# Side-chain changes in a minibinder against a bacterial HNH endonuclease

The target is a bacterial HNH endonuclease.

Target sequence: MLEEQFSRLIRESAMTWLDARPREQVDYAWLSTFEYEGQRIPLMDRQRGIRKPASMNAALSMRTVFTKPGDTPPYADAEGKDGLQRYKYRGDDPQHSENRALRRAHEDGLPLIWFVGIAASLYQPIYPVWIVGDELQDLQFALALDEGQRLITPGTSVSEDTKRYVERTTRARLHQPMFRARVLSAYKSRCAVCQLGHVQLLDAAHIISDSKPHGDPVVPNGLAMCKIHHAAFDSNILGVRPDLSVHIRQDILDEIDGPMLRHGLQGMHNQKLTPPLVRLAQPDPGRLDERYSEFLAH

Starting binder sequence: SKKILIKQLNKILELVEEYKDDVNEKTESEFKDKMDPILFKLFPNIEDEDDADDLYLSLERYTKAFNMKGYFKFLYDYSKYMLRKA

Modelled complex:
């Protein structure tokens, strides 16, 4: 009806438009082409991290900038004791117009689009998200990544069941998509083993399982792999040594089967992975060595 | 496009000089609004992808940490570097 109803319709239209996007990651140029009822409404601002269109009273989107491997981020994201994500204020003035725009989205319970940088000019969109707390003393907002997280009162101690729910949902809504986006980007969206270049057929494989303490969702713990090589890696059919050489389990080398086993597995034996060009994005030799010991034990 | 690149870089230097000593929320907004059309013409005329990436990443770094002094210094240094290269 009025301004709030108009805002919700635009947000729904923008998120539907993002659902139909041709690529998993988005850039500024494409985000500037969104239209609502014939009016162009860019979803991202080039010089502001918090985007409020002139036709709205509250923020529509916000972004987290990409930090090159090895660089210090200009600000630090944090999780609270409740497990919810935090989004730092624009600067240190709570009354800055960008901070007021996010606060208004919080007050009105409006859904937001979160653009997380994965490389220069490339973002993984995460939506819907909501501001659920305004932590003035820490110059930050609390985020909810799904409807269940919206039920949590930020800054309070939560039950173990609630902690597990937040951890599971945060992993699904944020950490897994970001790990995938960053790993595939580092490997140029190609399988490190066979160079298959179709993202729908690629996974971001963990070298060390995320069930272990050092199985962090960081690019040096990841390998871009097609579905078959990922499954072979996880099943200890395919191993990778610290020198990036690929080794196939002996019983698989001895089998006679169709062309995928012959060329996709047997033919890869003693071949080298194609690692990322960026040195700090290359797979961690220590993690590879540990993982290769598991391969040998099978 | 080299002629356009040089023109926009000089506009950045002039704009930075105009605003460097008068920084508040209102003048920050005015500076960014005047910078937007300059950036629109500048980016397509940066031929080296590393130079374009450096500009883009630096613009993003100043989106969260309010530091107009740092932003002005970056814009100045970047423009001088690009002008020497051109």
């Amino acid at each position: 009806m009025l301004e709030e109803q108009f805002s919700r319709l635009i947000r729904e239209s923008a998120m539907t438009w993002l659902d139909a996007r041709p690529r998993e990651q988005v850039d500024y140029a494409w985000l500037s082409t969104f239209e609502y009822e014939g009016q162009r409404i860019p979803l991202m601002d080039r010089q502001r991290g918090i985007r409020k269109p002139a036709s709205m009273n509250a923020a529509l989107s916000m972004r987290t900038v990409f930090t090159k491997p090895g660089d210090t981020p200009p600000y630090a994201d944090a999780e609270g004791k409740d497990g919810l994500q935090r989004y730092k204020y624009r600067g240190d003035d709570p009354q800055h117009s960008e901070n007021r725009a996010l606060r208004r989205a919080h007050e009105d319970g409006l859904p937001l689009i979160w653009f997380v940088g994965i490389a220069a000019s490339l973002y993984q969109p995460i939506y819907p998200v909501w501001i659920v707390g305004d932590e003035l003393q820490d110059l930050q907002f609390a985020l909810a990544l799904d409807e269940g997280q919206r039920l949590i009162t930020p800054g309070t101690s939560v039950s173990e069941d609630t902690k597990r729910y937040v951890e599971r949902t945060t992993r699904a809504r944020l950490h897994q998509p970001m790990f995938r986006a960053r790993v595939l980007s580092a490997y140029k969206s190609r399988c490190a083993v066979c160079q298959l270049g179709h993202v729908q057929l690629l996974d971001a494989a963990h070298i060390i399982s995320d069930s272990k303490p050092h199985g962090d969702p960081v690019v040096p713990n990841g390998l871009a792999m097609c579905k078959i090589h990922h499954a072979a890696f996880d099943s200890n059919i395919l191993g990778v040594r610290p020198d990036l050489s690929v080794h196939i389990r002996q019983d698989i080398l001895d089998e006679i089967d169709g062309p995928m086993l012959r060329h996709g597995l047997q033919g890869m034996h003693n071949q080298k992975l194609t690692p990322p060009l960026v040195r700090l994005a290359q797979p961690d030799p220590g993690r590879l060595d540990e993982r290769y010991s598991e391969f040998l034990a099978h | 496009s080299k002629k356009i690149l040089i023109k926009q870089l000089n506009k950045i230097l002039e704009l930075v000089e105009e605003y460097k000593d008068d920084v508040n929320e209102k003048t920050e907004s005015e500076f960014k609004d005047k910078m937007d059309p300059i950036l629109f013409k500048l980016f397509p005329n940066i031929e080296d992808e590393d130079d374009a990436d450096d500009l883009y990443l630096s613009l993003e770094r100043y989106t969260k940490a309010f530091n107009m002094k740092g932003y002005f210094k970056f814009l100045y240094d970047y423009s001088k570097y690009m002008l020497r290269k051109a």

All structures and binding outcomes here are computed predictions for each variant, not measurements.

## Asp53Ser

Asp53Ser, in binder helix 3, leaves predicted binding essentially unchanged. The aspartate rests against target Ala120, whereas the smaller serine only grazes it. Neither this contact nor the negative charge appears to matter much, and the starting design remains the running best.

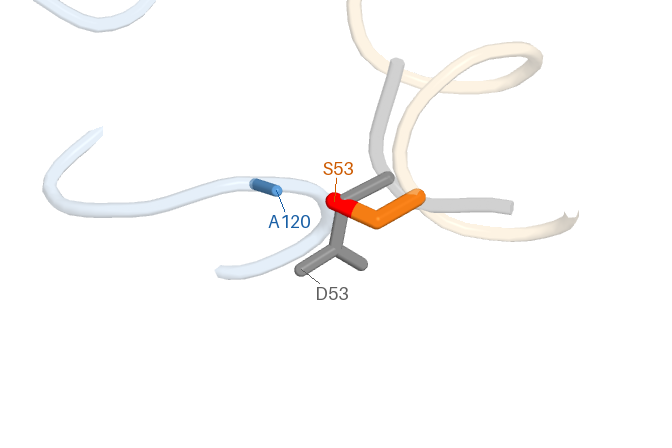
Asp53Ser beside target Ala120, with the old side chain in gray, the new one in orange and the target in blue. Dashes in these pictures mark polar contacts in a single prediction; only those that persist from model to model count as bonds in the text.

## Lys32Arg+Arg61Lys

Lys32Arg in helix 2 and Arg61Lys in helix 3 are together computed to be neutral. Arg32 keeps the lysine's hydrogen bonds with target Gln47 but no longer lies against target Arg48, and Lys61 gives up the contact with target Pro74. Elsewhere, binder Glu60 gains a salt bridge to target Arg63, while binder Glu28 loses its hydrogen bond to target His96. Both changes conserve charge, and the gains and losses may cancel. Neither is kept.

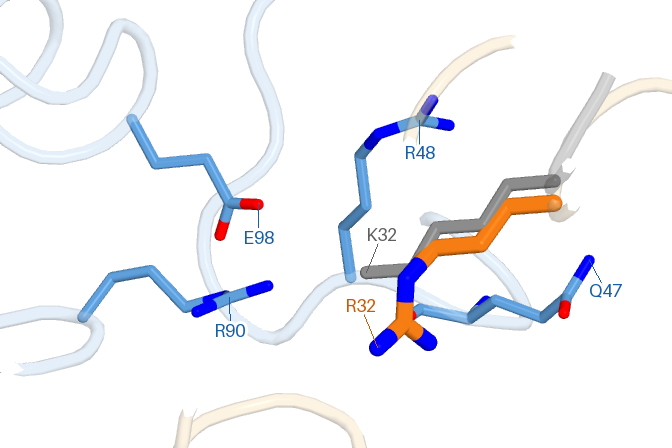
Lys32Arg with target Gln47, Arg48, Arg90 and Glu98.

## Met35Leu+Phe66Gly

With Met35Leu in helix 2 and Phe66Gly in a binder loop, predicted binding is greatly improved. Leu35 packs against target Gln47, which the methionine scarcely reaches. Binder position 66 makes only glancing contact with target Arg90 and Gly91, before and after. Among other shifts, binder Glu60 forms a salt bridge with target Arg63, and binder Arg61 hydrogen-bonds to the backbone of target Phe66.

The branched leucine may fit better, and glycine may let the loop relax, but the two effects cannot be separated. Both changes enter the running best.

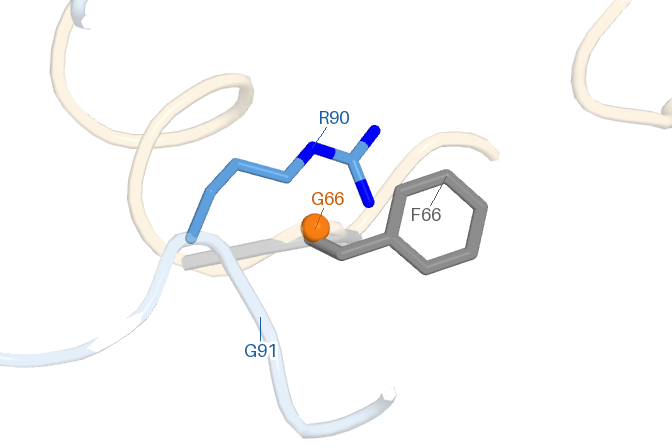
Binder Phe66Gly with target Arg90 and Gly91.

## Tyr56Ser

Tyr56Ser, in helix 3, is expected to leave affinity about the same. The tyrosine hydrogen-bonds to target Arg63 and Tyr123 and lies against Ser121 and Tyr123. Serine trades these contacts for a hydrogen bond to the backbone of target Ala120, and binder Glu25 gains a salt bridge to target Arg100. The new polar contacts may compensate for the missing ring. The change is not carried forward.

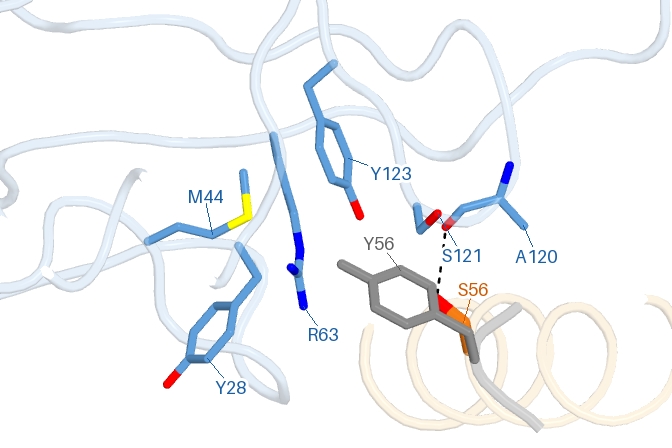
Tyr56Ser with nearby target residues, including Arg63, Ala120, Ser121 and Tyr123.

## Tyr56Trp

The modelled interface improves with Tyr56Trp at the same position. Tryptophan retains a hydrogen bond to target Tyr123 and contact with Ser121. It loses the bond to target Arg63 but extends the packing to Tyr28, Arg46 and Ala120. Since serine is tolerated here, a ring seems optional, and the gain plausibly comes from the broader indole covering surface that tyrosine misses. Trp56 joins the running best.

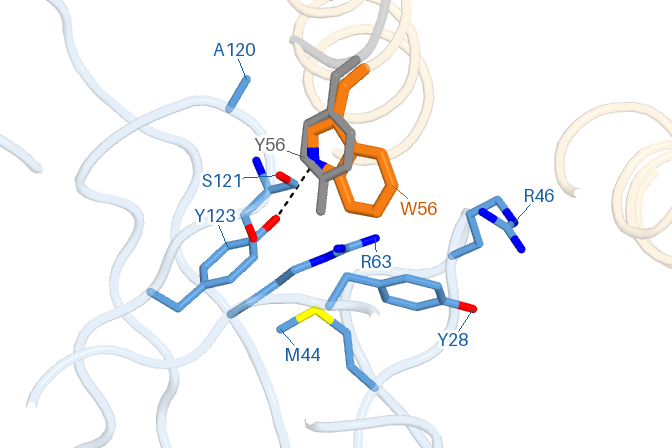
Tyr56Trp among target residues including Tyr28, Arg46, Ala120, Ser121 and Tyr123.

## Glu60Tyr+Tyr71Thr

Combining Glu60Tyr in helix 3 with Tyr71Thr in helix 4 is predicted to weaken binding. Tyr60 still sits against target Arg63 and Val65 and reaches Gly49, but a hydrogen bond to the Arg63 backbone replaces the salt bridge. The short Thr71 loses the hydrogen bond to target Gln47, and binder Ser29 and Asp33 lose their polar links to target Arg48. These losses probably outweigh the new contacts, although either change could be responsible. Both are dropped.

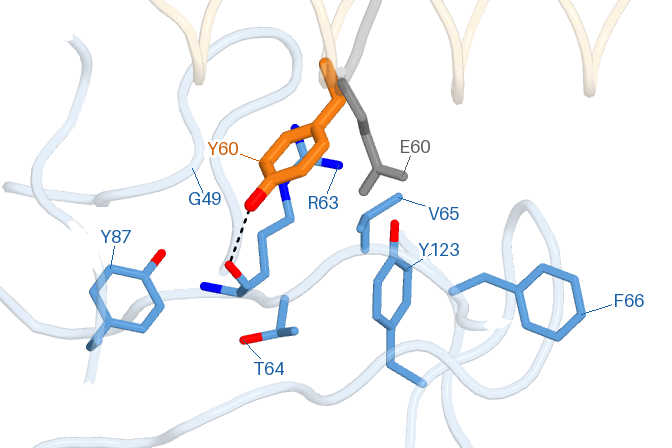
Glu60Tyr with target residues including Gly49, Arg63, Val65 and Tyr123.

## Ser29Gln+Gly66Gln

Ser29Gln in helix 2, paired with Gly66Gln in the binder loop, is computed to be unfavorable. Gln29 preserves the hydrogen bond to target Arg48, and Gln66, like glycine, only skims the target, so the direct contacts explain little. Nearby, binder Thr63 gains packing but loses its hydrogen bond to the backbone of target Gln47. Replacing the flexible glycine may shift this region, though the design does not isolate that change. The running best keeps Ser29 and Gly66.

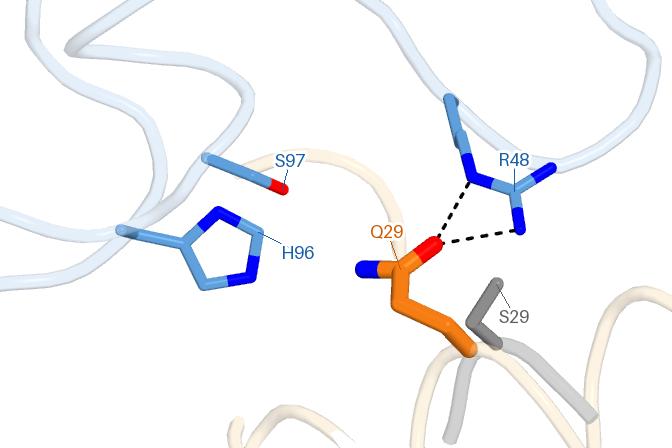
Ser29Gln with target Arg48, His96 and Ser97.

## Asp54Glu

Predicted binding is unchanged by Asp54Glu in helix 3. Neither residue makes a lasting contact with the target, so a longer side chain of the same charge presumably has little to act on. The running best stands.

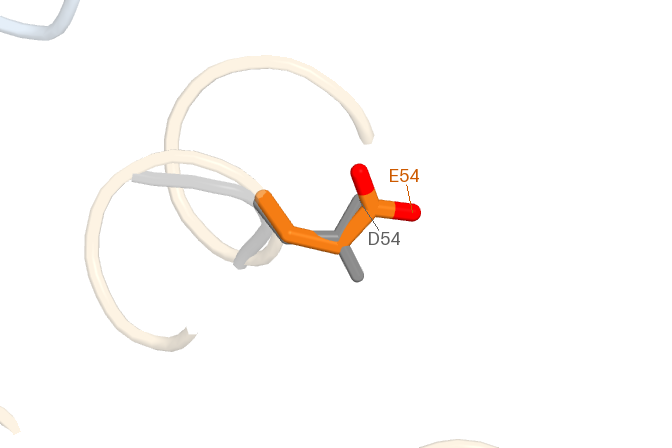
Asp54Glu, with no target residue near enough to be shown.

## Tyr71Phe

Tyr71Phe, in helix 4, is expected to reduce affinity sharply. Removing the hydroxyl eliminates the hydrogen bond to target Gln47, and the remaining ring makes no stable contact with the target. Binder Lys32 also loses its backbone hydrogen bond to Gln47, while binder Leu35 and Leu39 lose their packing against target Gln47 and Arg46, respectively. The hydroxyl therefore appears to hold this target loop where helix 2 can engage it. Tyr71 is retained.

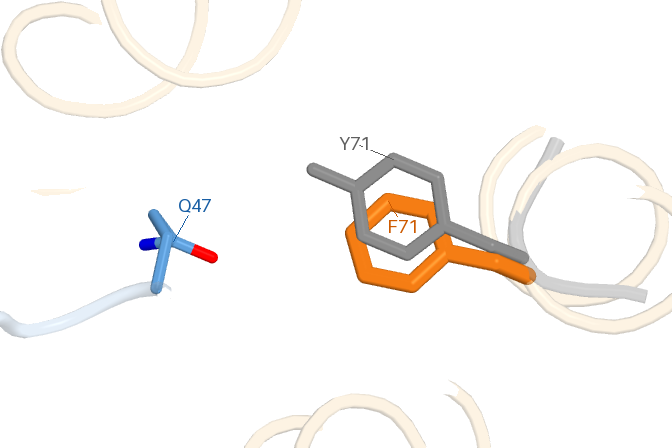
Tyr71Phe beside target Gln47.

## Phe40Ala

The modelled interface is about as good with Phe40Ala, in helix 2, as without it. Phenylalanine and alanine both merely brush target Arg46, which suggests that the ring adds little to the interface. The change is not adopted.

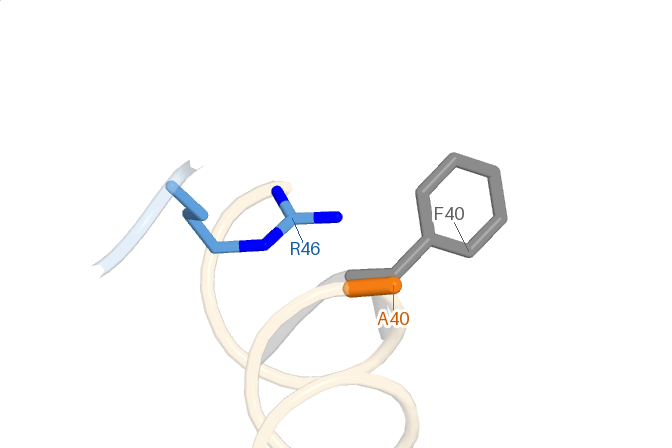
Phe40Ala beside target Arg46.

## Leu59Ile

Leu59Ile, in helix 3, is predicted to strengthen binding. Leucine has no persistent target contact, whereas isoleucine settles against target Gln47. Binder Thr63 now packs there too, and binder Glu28 regains its hydrogen bond to target His96. The two isomers are equal in size, so the benefit probably comes from shape, with branching nearer the backbone giving a closer fit around Gln47. Ile59 becomes part of the running best.

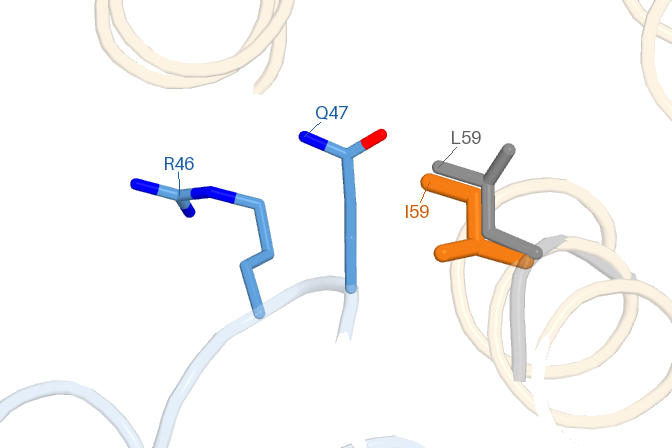
Leu59Ile with target Arg46 and Gln47.

## Lys64Tyr

Lys64Tyr, in helix 3, has no clear effect on predicted binding. Lysine lies along target Tyr75 and Lys88 and hydrogen-bonds to the backbones of Lys88 and Gly91. Tyrosine keeps those bonds and spreads across target Gly49, Ile50, Tyr75, Tyr87, Tyr89 and Arg90. The wider contact brings no evident benefit, and Lys64 stays.

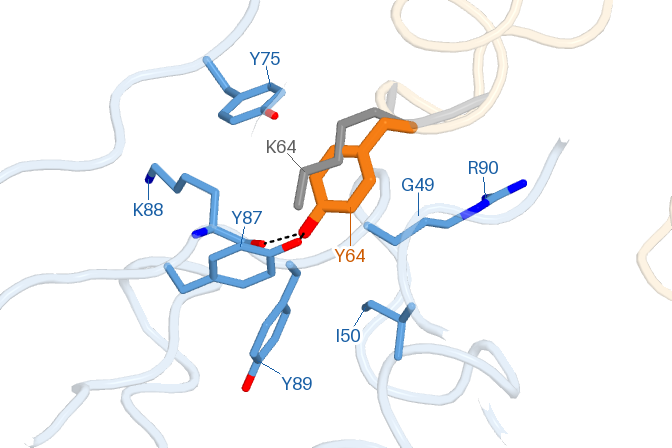
Lys64Tyr with target residues including Tyr75, Tyr87, Lys88 and Arg90.

## Lys64Leu

Lys64Leu is likewise computed to be neutral. Leucine gives up the lysine's hydrogen bonds and instead meets target Gly49, Arg63 and Val65, while binder Lys32 gains a hydrogen bond to the backbone of target Gln47. Charged, aromatic and aliphatic residues thus fare alike at position 64, perhaps because each finds its own partners. The running best is unaltered.

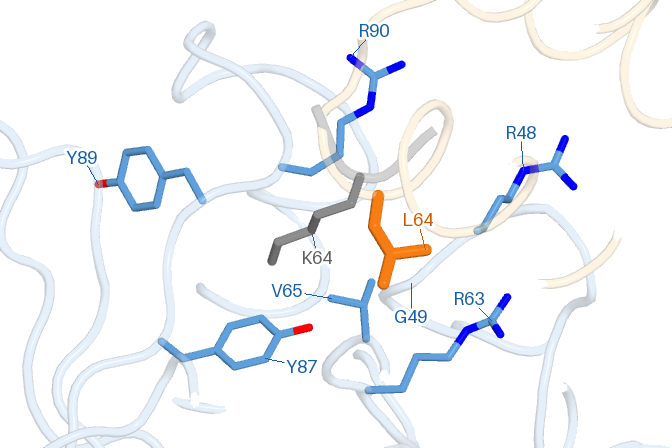
Lys64Leu with target residues including Gly49, Arg63 and Val65.

## Glu25Ile+Asp36Leu

With Glu25Ile+Asp36Leu, both in helix 2, predicted binding is greatly reduced. In the running best, Glu25 rests against target His96 and hydrogen-bonds to the side chain and backbone of Ser97, while binder Asp36 forms a salt bridge with target Arg46. The variant cannot be placed reliably on the target, so its contacts are unknown. Hydrophobic side chains cannot supply those polar interactions, which is a likely cause, but the share of each change is unresolved. Neither is kept.

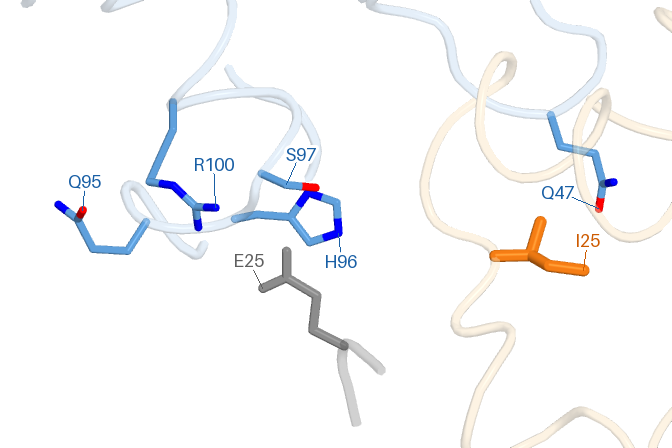
Glu25Ile, overlaid on the pose of the running best, with target Gln47, Gln95, His96, Ser97 and Arg100.

## Met35Leu+Tyr56Trp+Leu59Ile+Phe66Gly

The best design overall carries these four changes. Its predicted binding is greatly improved over the start, and its interface is modelled with confidence.

Final binder sequence: SKKILIKQLNKILELVEEYKDDVNEKTESEFKDKLDPILFKLFPNIEDEDDADDLWLSIERYTKAGNMKGYFKFLYDYSKYMLRKA

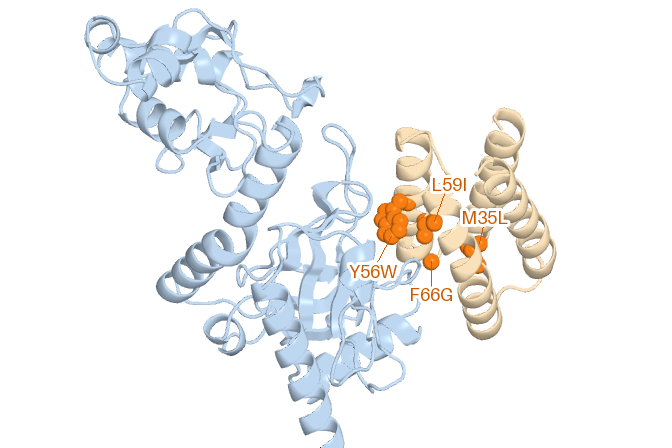
The final complex, with the target in pale blue, the binder in pale orange and the side chains that differ from the start as orange spheres.

The predictions favor a binder that surrounds target Gln47, with branched aliphatic residues at binder positions 35 and 59 and a tyrosine hydroxyl at 71. They also favor tryptophan at 56 and glycine at 66, although the benefit of Leu35 and Gly66 is seen only as a pair. Around this center, acidic binder residues meet target arginines: Glu28 pairs with Arg90, Asp33 with Arg48, Asp36 with Arg46 and Glu60 with Arg63. Binder Glu25 adds hydrogen bonds to target Ser97.

Binder positions 40, 53, 54 and 64 tolerate the changes tried, as do 32 and 61 when their charge is conserved. The predictions argue most strongly against removing the Tyr71 hydroxyl or making positions 25 and 36 both hydrophobic, and they also disfavor Glu60Tyr+Tyr71Thr and Ser29Gln+Gly66Gln.